Redesigning an antibody Fv against a Paenibacillaceae excinuclease

Our target is an excinuclease from Paenibacillaceae, or possibly one domain of it: MNTRYRITRNADGNHPDQVMSVDEYKSYFGTQPDFEYTKEYSFRSAETTMTIQGDFFLWHVGEATIPFRYYEGDLYVAVSHEIIFQKMIEIAEHFDAQYIEG

Our starting antibody Fv, numbered sequentially along each chain, is: VH: EVQLVQSGAEVKKPGESLKISCKGSGYPFALYFIGWVRQMPGKGLEWMGIINLDTSNTRYSPSFQGQVTISADKSITTAYLQWSSLKASDTAMYYCARLDADTVFFYMDLWGQGTLVTVSS VL: DIVMTQTPLSSPVTLGQPASISCRSSQSLPEFFGKYALSWLQQRPGQPPRLLIYEDSNRFSGVPDRFSGSGAGTDFTLKISRVEAEDVGVYYCMQSEGGPTTFGGGTKVEIK

Backbone model:
């Protein structure tokens, strides 16, 4: 078991016609003032930056940034805090989707 | 099954080349980094470097820069650690571990079983 | 580089008694809503390391609740409430957020 969840409409693999496109997520998150879409995300320390490429919906909450990453139809998020878990549920409910570990 | 499976133990002589592997399965490989960790006999853990499996971008610990090559083949979900010329001091256990790239903080949630490398005359 | 200093080096413990392991970082580790960027690993004899605790206090999947982590800033603690025979091994703290990944020197837990 791990802390990563995915928001999916195809949890059992039998609903490929319900898989969401990145553009559908962009359309929703474009209406959300606390989210920012980007093609790259950087993890930074004082001395080191690791940059990754992908489709990221960055949730800005307080001074933190929480990446929700689109990958092959699903939206992935690492949940280490209750506030992130509740946001994940909110997004899953909006899309009438399930959230599952992994 | 979610796992990292490393190549088998190696017995080599100084000056020989070596490439060991770490194959990931059961998870979306491109969403993670692979890191390499050395453990010399009876000693603690030493960070060697990290690779982004999607882009092949690498970062080395200063102690290992120029001493090893880290690479990957995304098509077979495999990362590699390579020496062009082994030394007796390279005798150690070598682990791969995955790091979650999309979390708030990095941590190593999955480890390979290790590859013992013995370099002796 | 952030230096991670563990104490004690060795912790012989009577079966069923508690153990406590300390880790000090050379500078303050990043935090998110009260959780610090500090992990604990367990390495049983002859086995690879495994993740026990992430973000200073979150137990990883499958880790028994007798393991707990706490701490803040530069000072972190791993506790085992009642040591069992399977807990024998070396415990490492680690961080990956301040420059290159660094590990503590390890604490050996053994049954006396």
């Amino acid at each position: 078991m791990n802390t990563r969840y995915r928001i999916t409409r195809n949890a059992d693999g039998n609903h490929p016609d319900q898989v969401m496109s990145v553009d559908e997520y962009k359309s929703y998150f474009g209406t959300q003032p606390d989210f920012e879409y980007t093609k790259e995300y950087s993890f930074r320390s004082a001395e080191t930056t690791m940059t990754i490429q992908g489709d990221f919906f960055l949730w800005h909450v307080g001074e933190a940034t929480i990446p929700f990453r689109y990958y092959e139809g699903d939206l992935y998020v690492a949940v280490s805090h209750e506030i992130i878990f509740q946001k994940m549920i909110e997004i899953a409910e909006h899309f009438d989707a399930q959230y599952i570990e992994g | 099954e979610v796992q990292l499976v490393q190549s088998g133990a190696e017995v080599k002589k100084p000056g020989e080349s070596l490439k060991i592997s770490c194959k990931g399965s059961g998870y979306p490989f491109a969403l993670y980094f692979i890191g390499w960790v050395r453990q010399m006999p009876g000693k603690g853990l030493e960070w060697m470097g990290i690779i982004n499996l999607d882009t092949s971008n690498t970062r080395y610990s200063p102690s290992f820069q120029g001493q090893v090559t880290i690479s990957a083949d995304k098509s077979i979900t495999t990362a590699y650690l390579q020496w062009s010329s082994l030394k007796a001091s390279d005798t150690a256990m070598y682990y791969c571990a995955r790091l979650d790239a999309d979390t708030v903080f990095f941590y190593m949630d999955l480890w390979g079983q290790g590859t013992l490398v013995t370099v002796s005359s | 580089d952030i230096v991670m200093t563990q104490t004690p080096l060795s912790s012989p413990v009577t079966l069923g008694q508690p153990a406590s392991i300390s880790c000090r970082s050379s500078q303050s580790l990043p935090e998110f809503f009260g959780k610090y960027a500090l992990s604990w690993l367990q390495q049983r004899p002859g086995q690879p390391p495994r993740l026990l605790i992430y973000e200073d206090s979150n137990r990883f999947s499958g880790v028994p609740d007798r393991f707990s982590g706490s701490g803040a800033g530069t000072d972190f603690t791993l506790k085992i409430s009642r040591v069992e025979a399977e807990d024998v091994g070396v415990y490492y703290c680690m961080q990956s957020e301040g420059g290159p990944t660094t590990f503590g020197g390890g604490t050996k837990v053994e049954i006396k």

Every structure and every change in binding here is a computational prediction, unconfirmed by measurement.

We begin with heavy-chain A101P in CDR-H3, where the alanine rests against target I52. This mutant's predicted engagement with the target intensifies, and it becomes the parent sequence, the design we build on. Proline touches the same I52, so contacts don't explain the gain; perhaps its ring steadies the loop.

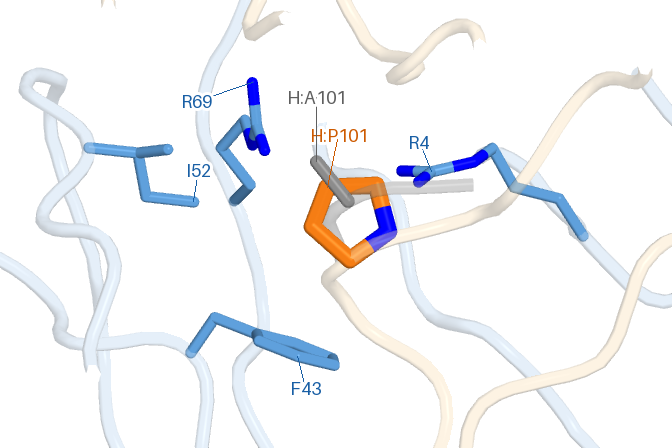
Heavy-chain A101P is shown near target F43 and I52, with the old side chain gray, the new one orange and target residues blue. Each close-up shows one of several predicted models, with close polar atoms joined by dashes; the discussion ignores those that don't recur across predictions.

Next we pair heavy-chain D102E with light-chain E55R. The aspartate forms salt bridges with target R4 and R69, and the glutamate hydrogen-bonds to target S80. When these substitutions enter the parent sequence, predicted binding declines, so we drop them. The mutant cannot be placed reliably on the target, and either change could be responsible.

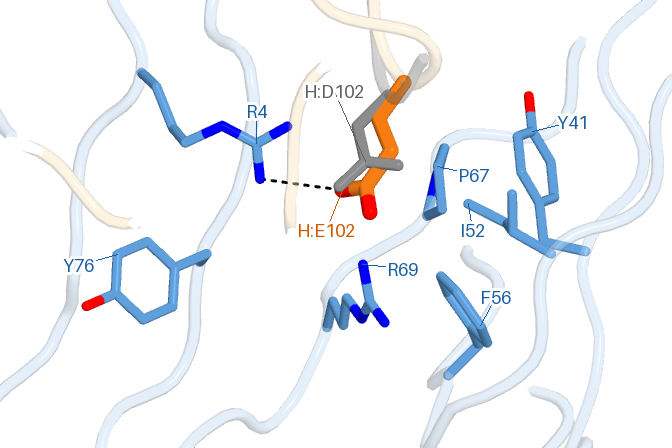
Heavy-chain D102E is shown with target R4, P67, R69 and Y76.

Now take heavy-chain Y32N and D102V with light-chain G99L. The tyrosine leans on target R4, the aspartate bridges both arginines, and the glycine grazes the target loop around E47. We flag this mutant as probably looser than the parent sequence in the prediction, and leave it behind. Without a dependable structure, we can't say why.

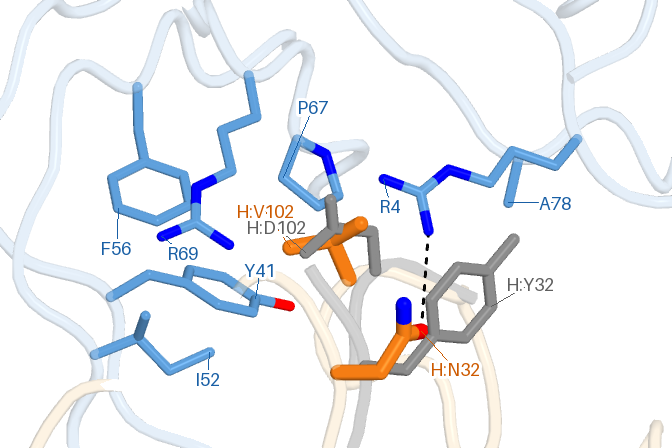
Heavy-chain D102V and Y32N appear with target R4, P67 and R69.

Heavy-chain D102L replaces that same bridging aspartate, this time alongside light-chain F33L in CDR-L1, where the phenylalanine touches target V61, H81 and I83. Modelled engagement strengthens, and both substitutions are carried forward. Heavy-chain L102 lies against target P67, R69 and Y76, while light-chain L33 retains target H81 and I83. Proline, tyrosine and an arginine's stem offer nonpolar surface, and covering it may repay the lost salt bridges, though neither leucine is tested alone.

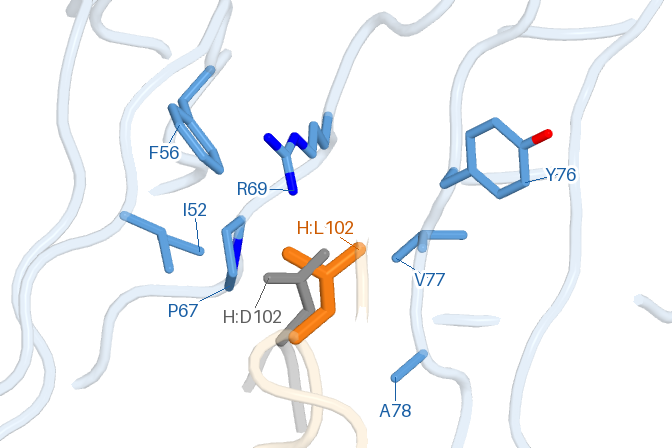
Heavy-chain D102L sits among target P67, R69 and Y76.

Our next mutant combines heavy-chain Y27W and D54H with light-chain G99Y. The tyrosine has no lasting target contact, the aspartate brushes target Q53, and the glycine skims target A46 and E47. With these introduced, predicted binding falls sharply, and we keep the parent sequence. No trustworthy arrangement emerges. All three replacements are bulkier, so crowding is one guess.

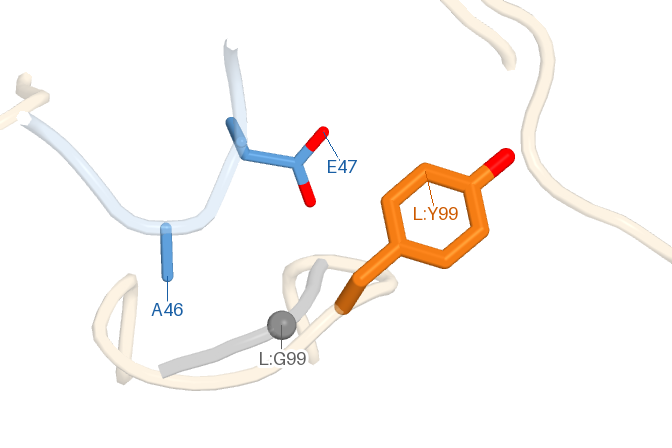
Light-chain G99Y is shown beside target A46 and E47.

Light-chain S61Y changes a CDR-L2 serine that touches target M1. The prediction flags it as probably indistinguishable from the parent sequence, so we don't adopt it. Tyrosine meets the same methionine, and its ring apparently finds nothing more to hold.

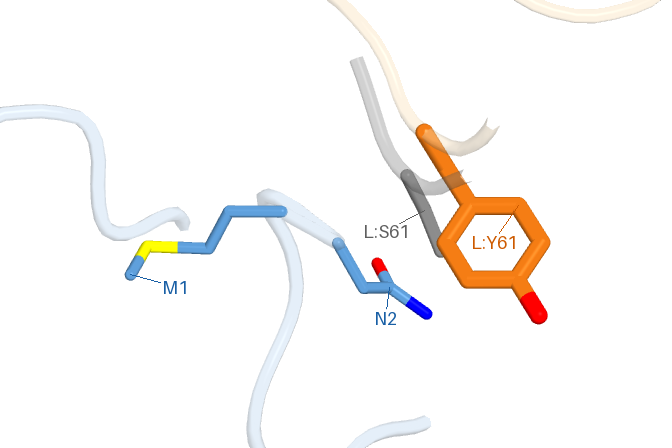
Light-chain S61Y appears with target M1 and N2.

Consider heavy-chain P28K and N57D. The CDR-H1 proline sits against target Y71 and Y76, and the CDR-H2 asparagine only just reaches target M50. Engagement is predicted to intensify, and this becomes the parent sequence. The lysine keeps the contact with target Y71 and adds a salt bridge to target E72, while the aspartate settles against M50. Lysine plausibly suits this spot, offering a hydrocarbon stem to the ring and a charged tip to the acid, but either substitution may contribute.

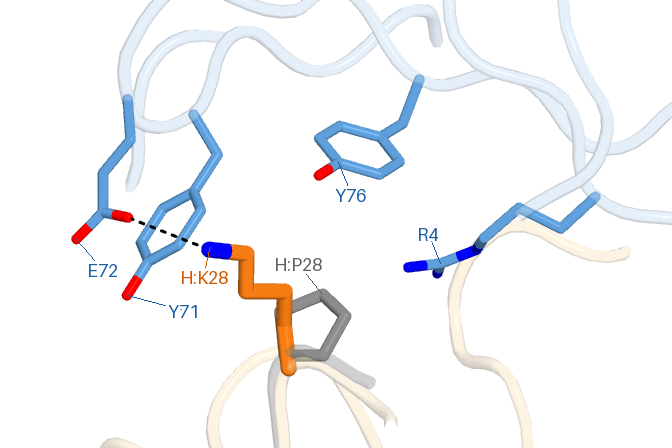
Heavy-chain P28K is shown with target Y71, E72 and Y76.

Heavy-chain P101A restores alanine where proline now touches target F43 and I52. When we introduce it, computed binding declines, so proline stays. Alanine holds only F43, and contacts shift elsewhere, with heavy-chain Y107 and light-chain Y54 both leaving target T3. That fits the idea that proline both fills this space and shapes the loop.

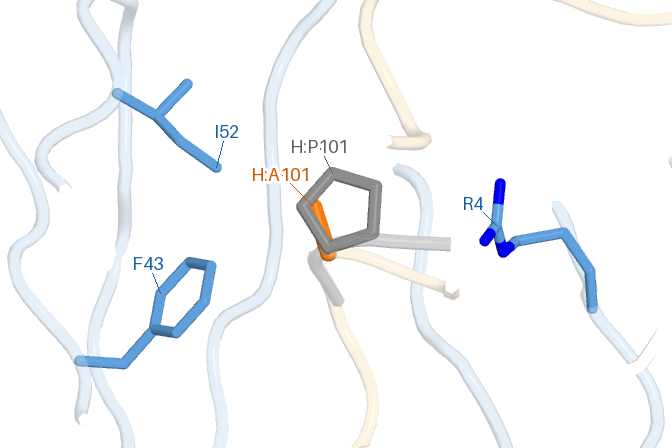
Heavy-chain P101A appears near target F43 and I52.

Then come heavy-chain T55Q and V104I. The CDR-H2 threonine makes no consistent contact, and the CDR-H3 valine lightly touches target I66 and S80. The prediction marks the pair as probably tighter than the parent sequence, and we keep both. Glutamine reaches target I52 and Q53, and isoleucine nestles against target I66, although heavy-chain N52 loses a hydrogen bond to the target T51 backbone. The longer side chains may close small gaps, but we can't divide the credit.

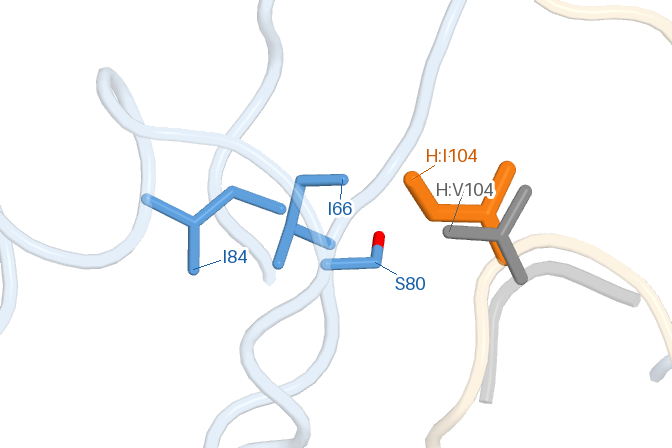
Heavy-chain V104I is shown with target I66, S80 and I84.

Now we make heavy-chain L31Q, D100R and P101I together. The leucine lies against target R69, Y71 and Y76, the aspartate forms a salt bridge with target R4, and the proline covers target I52. Predicted engagement fades dramatically, and we discard the mutant. The antibody shifts on the target: glutamine hydrogen-bonds to R4 but loses the leucine's packing, isoleucine makes only glancing contact, and the new arginine sits close to R4. Charge repulsion and lost packing could both matter.

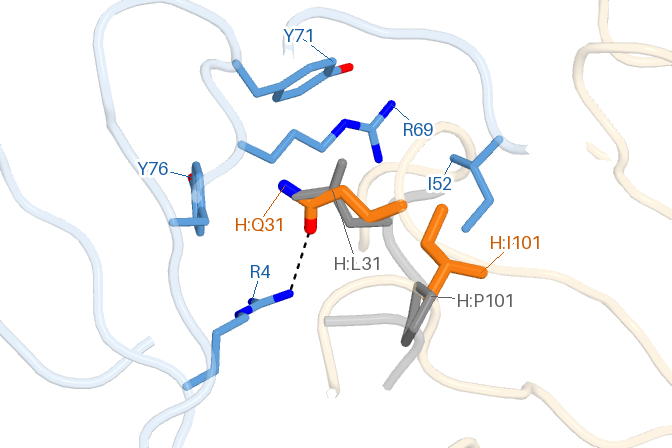
Heavy-chain L31Q and P101I appear with target R4, I52, R69 and Y71.

On the light chain, we try P30S with E97D. The CDR-L1 proline has no regular partner on the target, and the CDR-L3 glutamate brushes target R44 and S45. With both introduced, predicted binding holds steady, and the parent sequence stands. Serine finds no partner either, and aspartate just grazes target A46, so both positions seem peripheral.

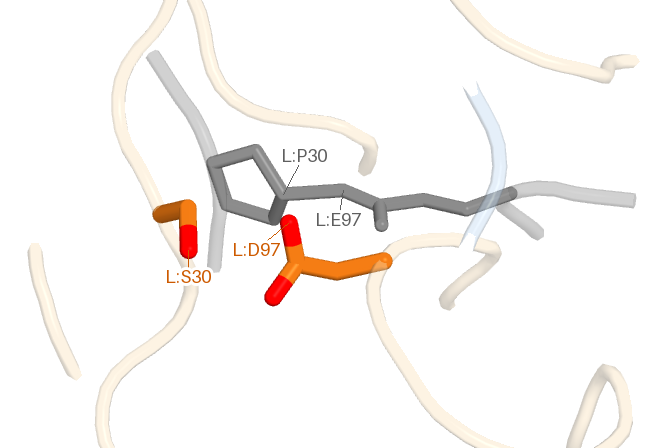
Light-chain E97D and P30S are shown with the old binder laid onto the new pose and no target residue near enough to draw.

Heavy-chain D100E lengthens the acid that pairs with target R4. It is flagged as probably looser in the prediction, so aspartate stays. Glutamate keeps the salt bridge and even adds contact with target A78, so the contacts don't account for the loss. The extra methylene may fit awkwardly in this loop.

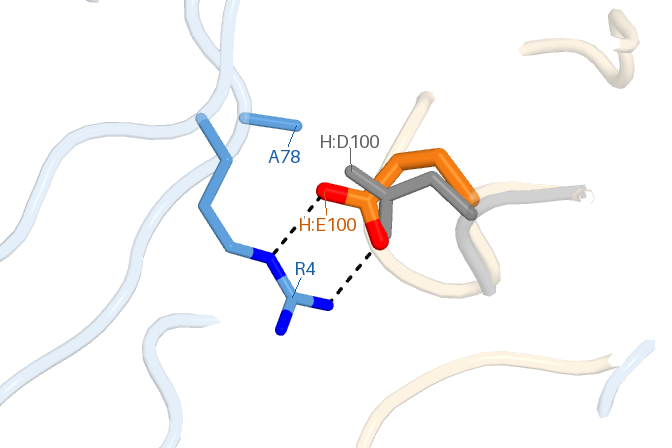
Heavy-chain D100E is shown with target R4 and A78.

Here is light-chain E97D alone, shortening the glutamate that skirts target R44 and S45. Modelled engagement likely remains steady, and we pass it over. Aspartate scarcely reaches target S45 and A46, which suggests that little depends on this acid's length.

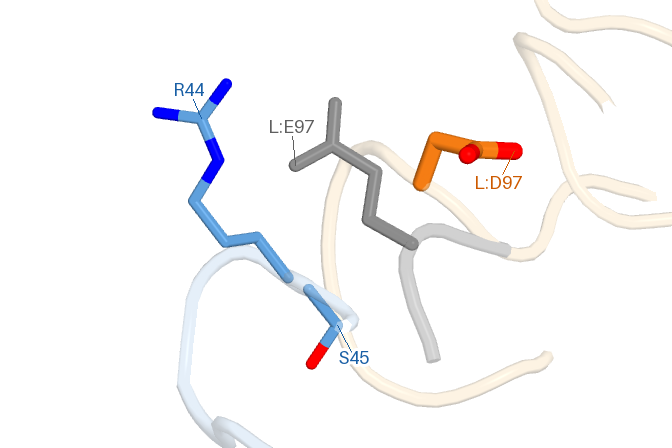
Light-chain E97D appears beside target R44 and S45.

Light-chain Y54L replaces a framework tyrosine resting on target T3 and S80. When it enters the parent sequence, computed binding is about the same, and we don't take it up. Leucine touches target N2 instead. Light-chain N58 loses a hydrogen bond to the target backbone while heavy-chain Q55 gains one, so the changes may cancel.

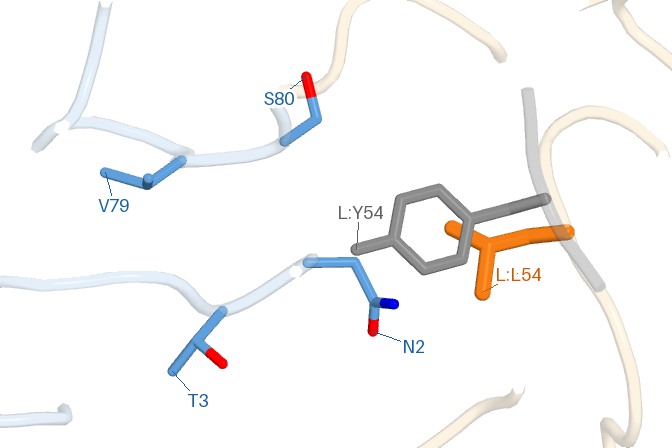
Light-chain Y54L is shown with target N2, T3 and S80.

Next are heavy-chain L31Y, F33L and P101V. The leucine contacts target R69, Y71 and Y76, the phenylalanine spans target F43, M50 and I52, and the proline meets I52 too. We flag this mutant as predicted to be far looser, and set it aside. Tyrosine preserves the leucine's contacts, but the new leucine reaches only M50, and valine only F43. Heavy-chain K28 also loses its salt bridge. Thinner coverage of this hydrophobic patch is a plausible cause, though no single substitution can be blamed.

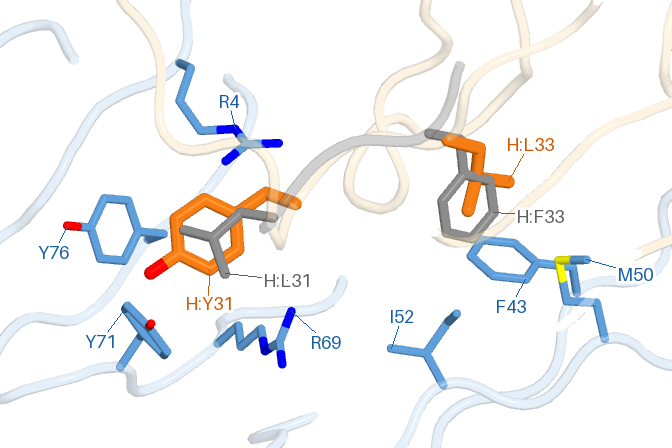
Heavy-chain L31Y and F33L appear with target F43, M50, I52 and Y71.

We now combine heavy-chain Y32D with light-chain P30S and Y54L. The heavy-chain tyrosine leans on target R4, the proline has no stable contact, and the light-chain tyrosine touches target T3 and S80. Predicted engagement intensifies, and all three join the parent sequence. Aspartate forms a salt bridge with R4, serine stays free, and leucine meets target N2. Heavy-chain Y27 also gains a hydrogen bond to R4 and contact with target G102. Since both light-chain substitutions appear in earlier neutral mutants, the new acid is the likeliest contributor, though it isn't tested alone.

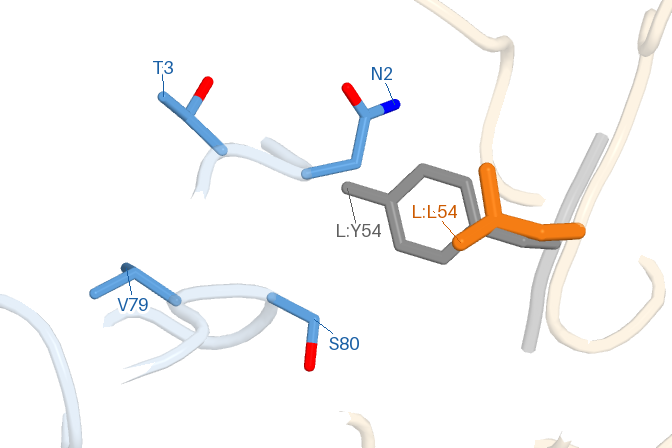
Light-chain Y54L appears among target N2, T3, V79 and S80.

Heavy-chain L31E puts an acid where leucine lies against target R4, R69, Y71 and Y76. When it is introduced, predicted binding drops steeply, so leucine stays. Glutamate gains a salt bridge to R69 but loses R4 and Y76, and heavy-chain Y27 gives up its new contacts. Heavy-chain R98 also ends up near the like-charged target R4. Apparently a charge pair cannot replace the leucine's nonpolar fit.

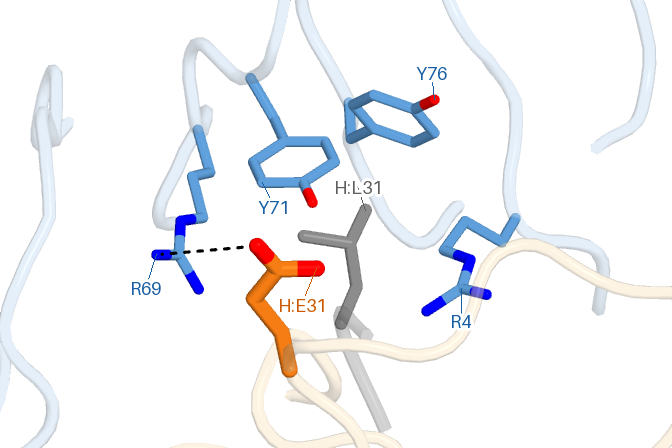
Heavy-chain L31E is shown with target R4, R69, Y71 and Y76.

So our best design carries heavy-chain P28K, Y32D, T55Q, N57D, A101P, D102L and V104I, with light-chain P30S, F33L and Y54L. It is predicted to bind far better than the start, through a confidently modelled interface, and its sequence is: VH: EVQLVQSGAEVKKPGESLKISCKGSGYKFALDFIGWVRQMPGKGLEWMGIINLDQSDTRYSPSFQGQVTISADKSITTAYLQWSSLKASDTAMYYCARLDPLTIFFYMDLWGQGTLVTVSS VL: DIVMTQTPLSSPVTLGQPASISCRSSQSLSEFLGKYALSWLQQRPGQPPRLLILEDSNRFSGVPDRFSGSGAGTDFTLKISRVEAEDVGVYYCMQSEGGPTTFGGGTKVEIK

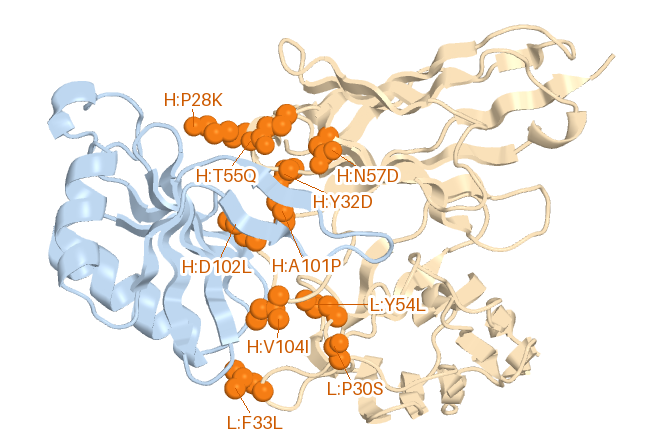
The whole final complex has the target pale blue, the binder pale orange and the side chains that differ from the start as orange spheres.

What, then, does this target want? The predictions favor short acids around target R4: aspartate at heavy-chain 100, where even glutamate does worse, and probably at heavy-chain 32. Against target R69 and Y76, they favor leucines at heavy-chain 31 and 102, despite the nearby positive charge. Over target F43, M50 and I52, they favor proline at heavy-chain 101 and, less certainly, phenylalanine at heavy-chain 33.

Paired substitutions also support heavy-chain K28 beside target E72, heavy-chain Q55 beside target Q53, and heavy-chain I104 against target I66. Light-chain F32 and L33 cover the surface around target H81, while the changes tried at light-chain 30, 54, 61 and 97 seem to matter little. The predictions argue against an acid at heavy-chain 31 and, from combined mutants only, against positive charge beside target R4 or several bulky additions at the rim. Above all, they favor keeping good nonpolar packing as we add salt bridges.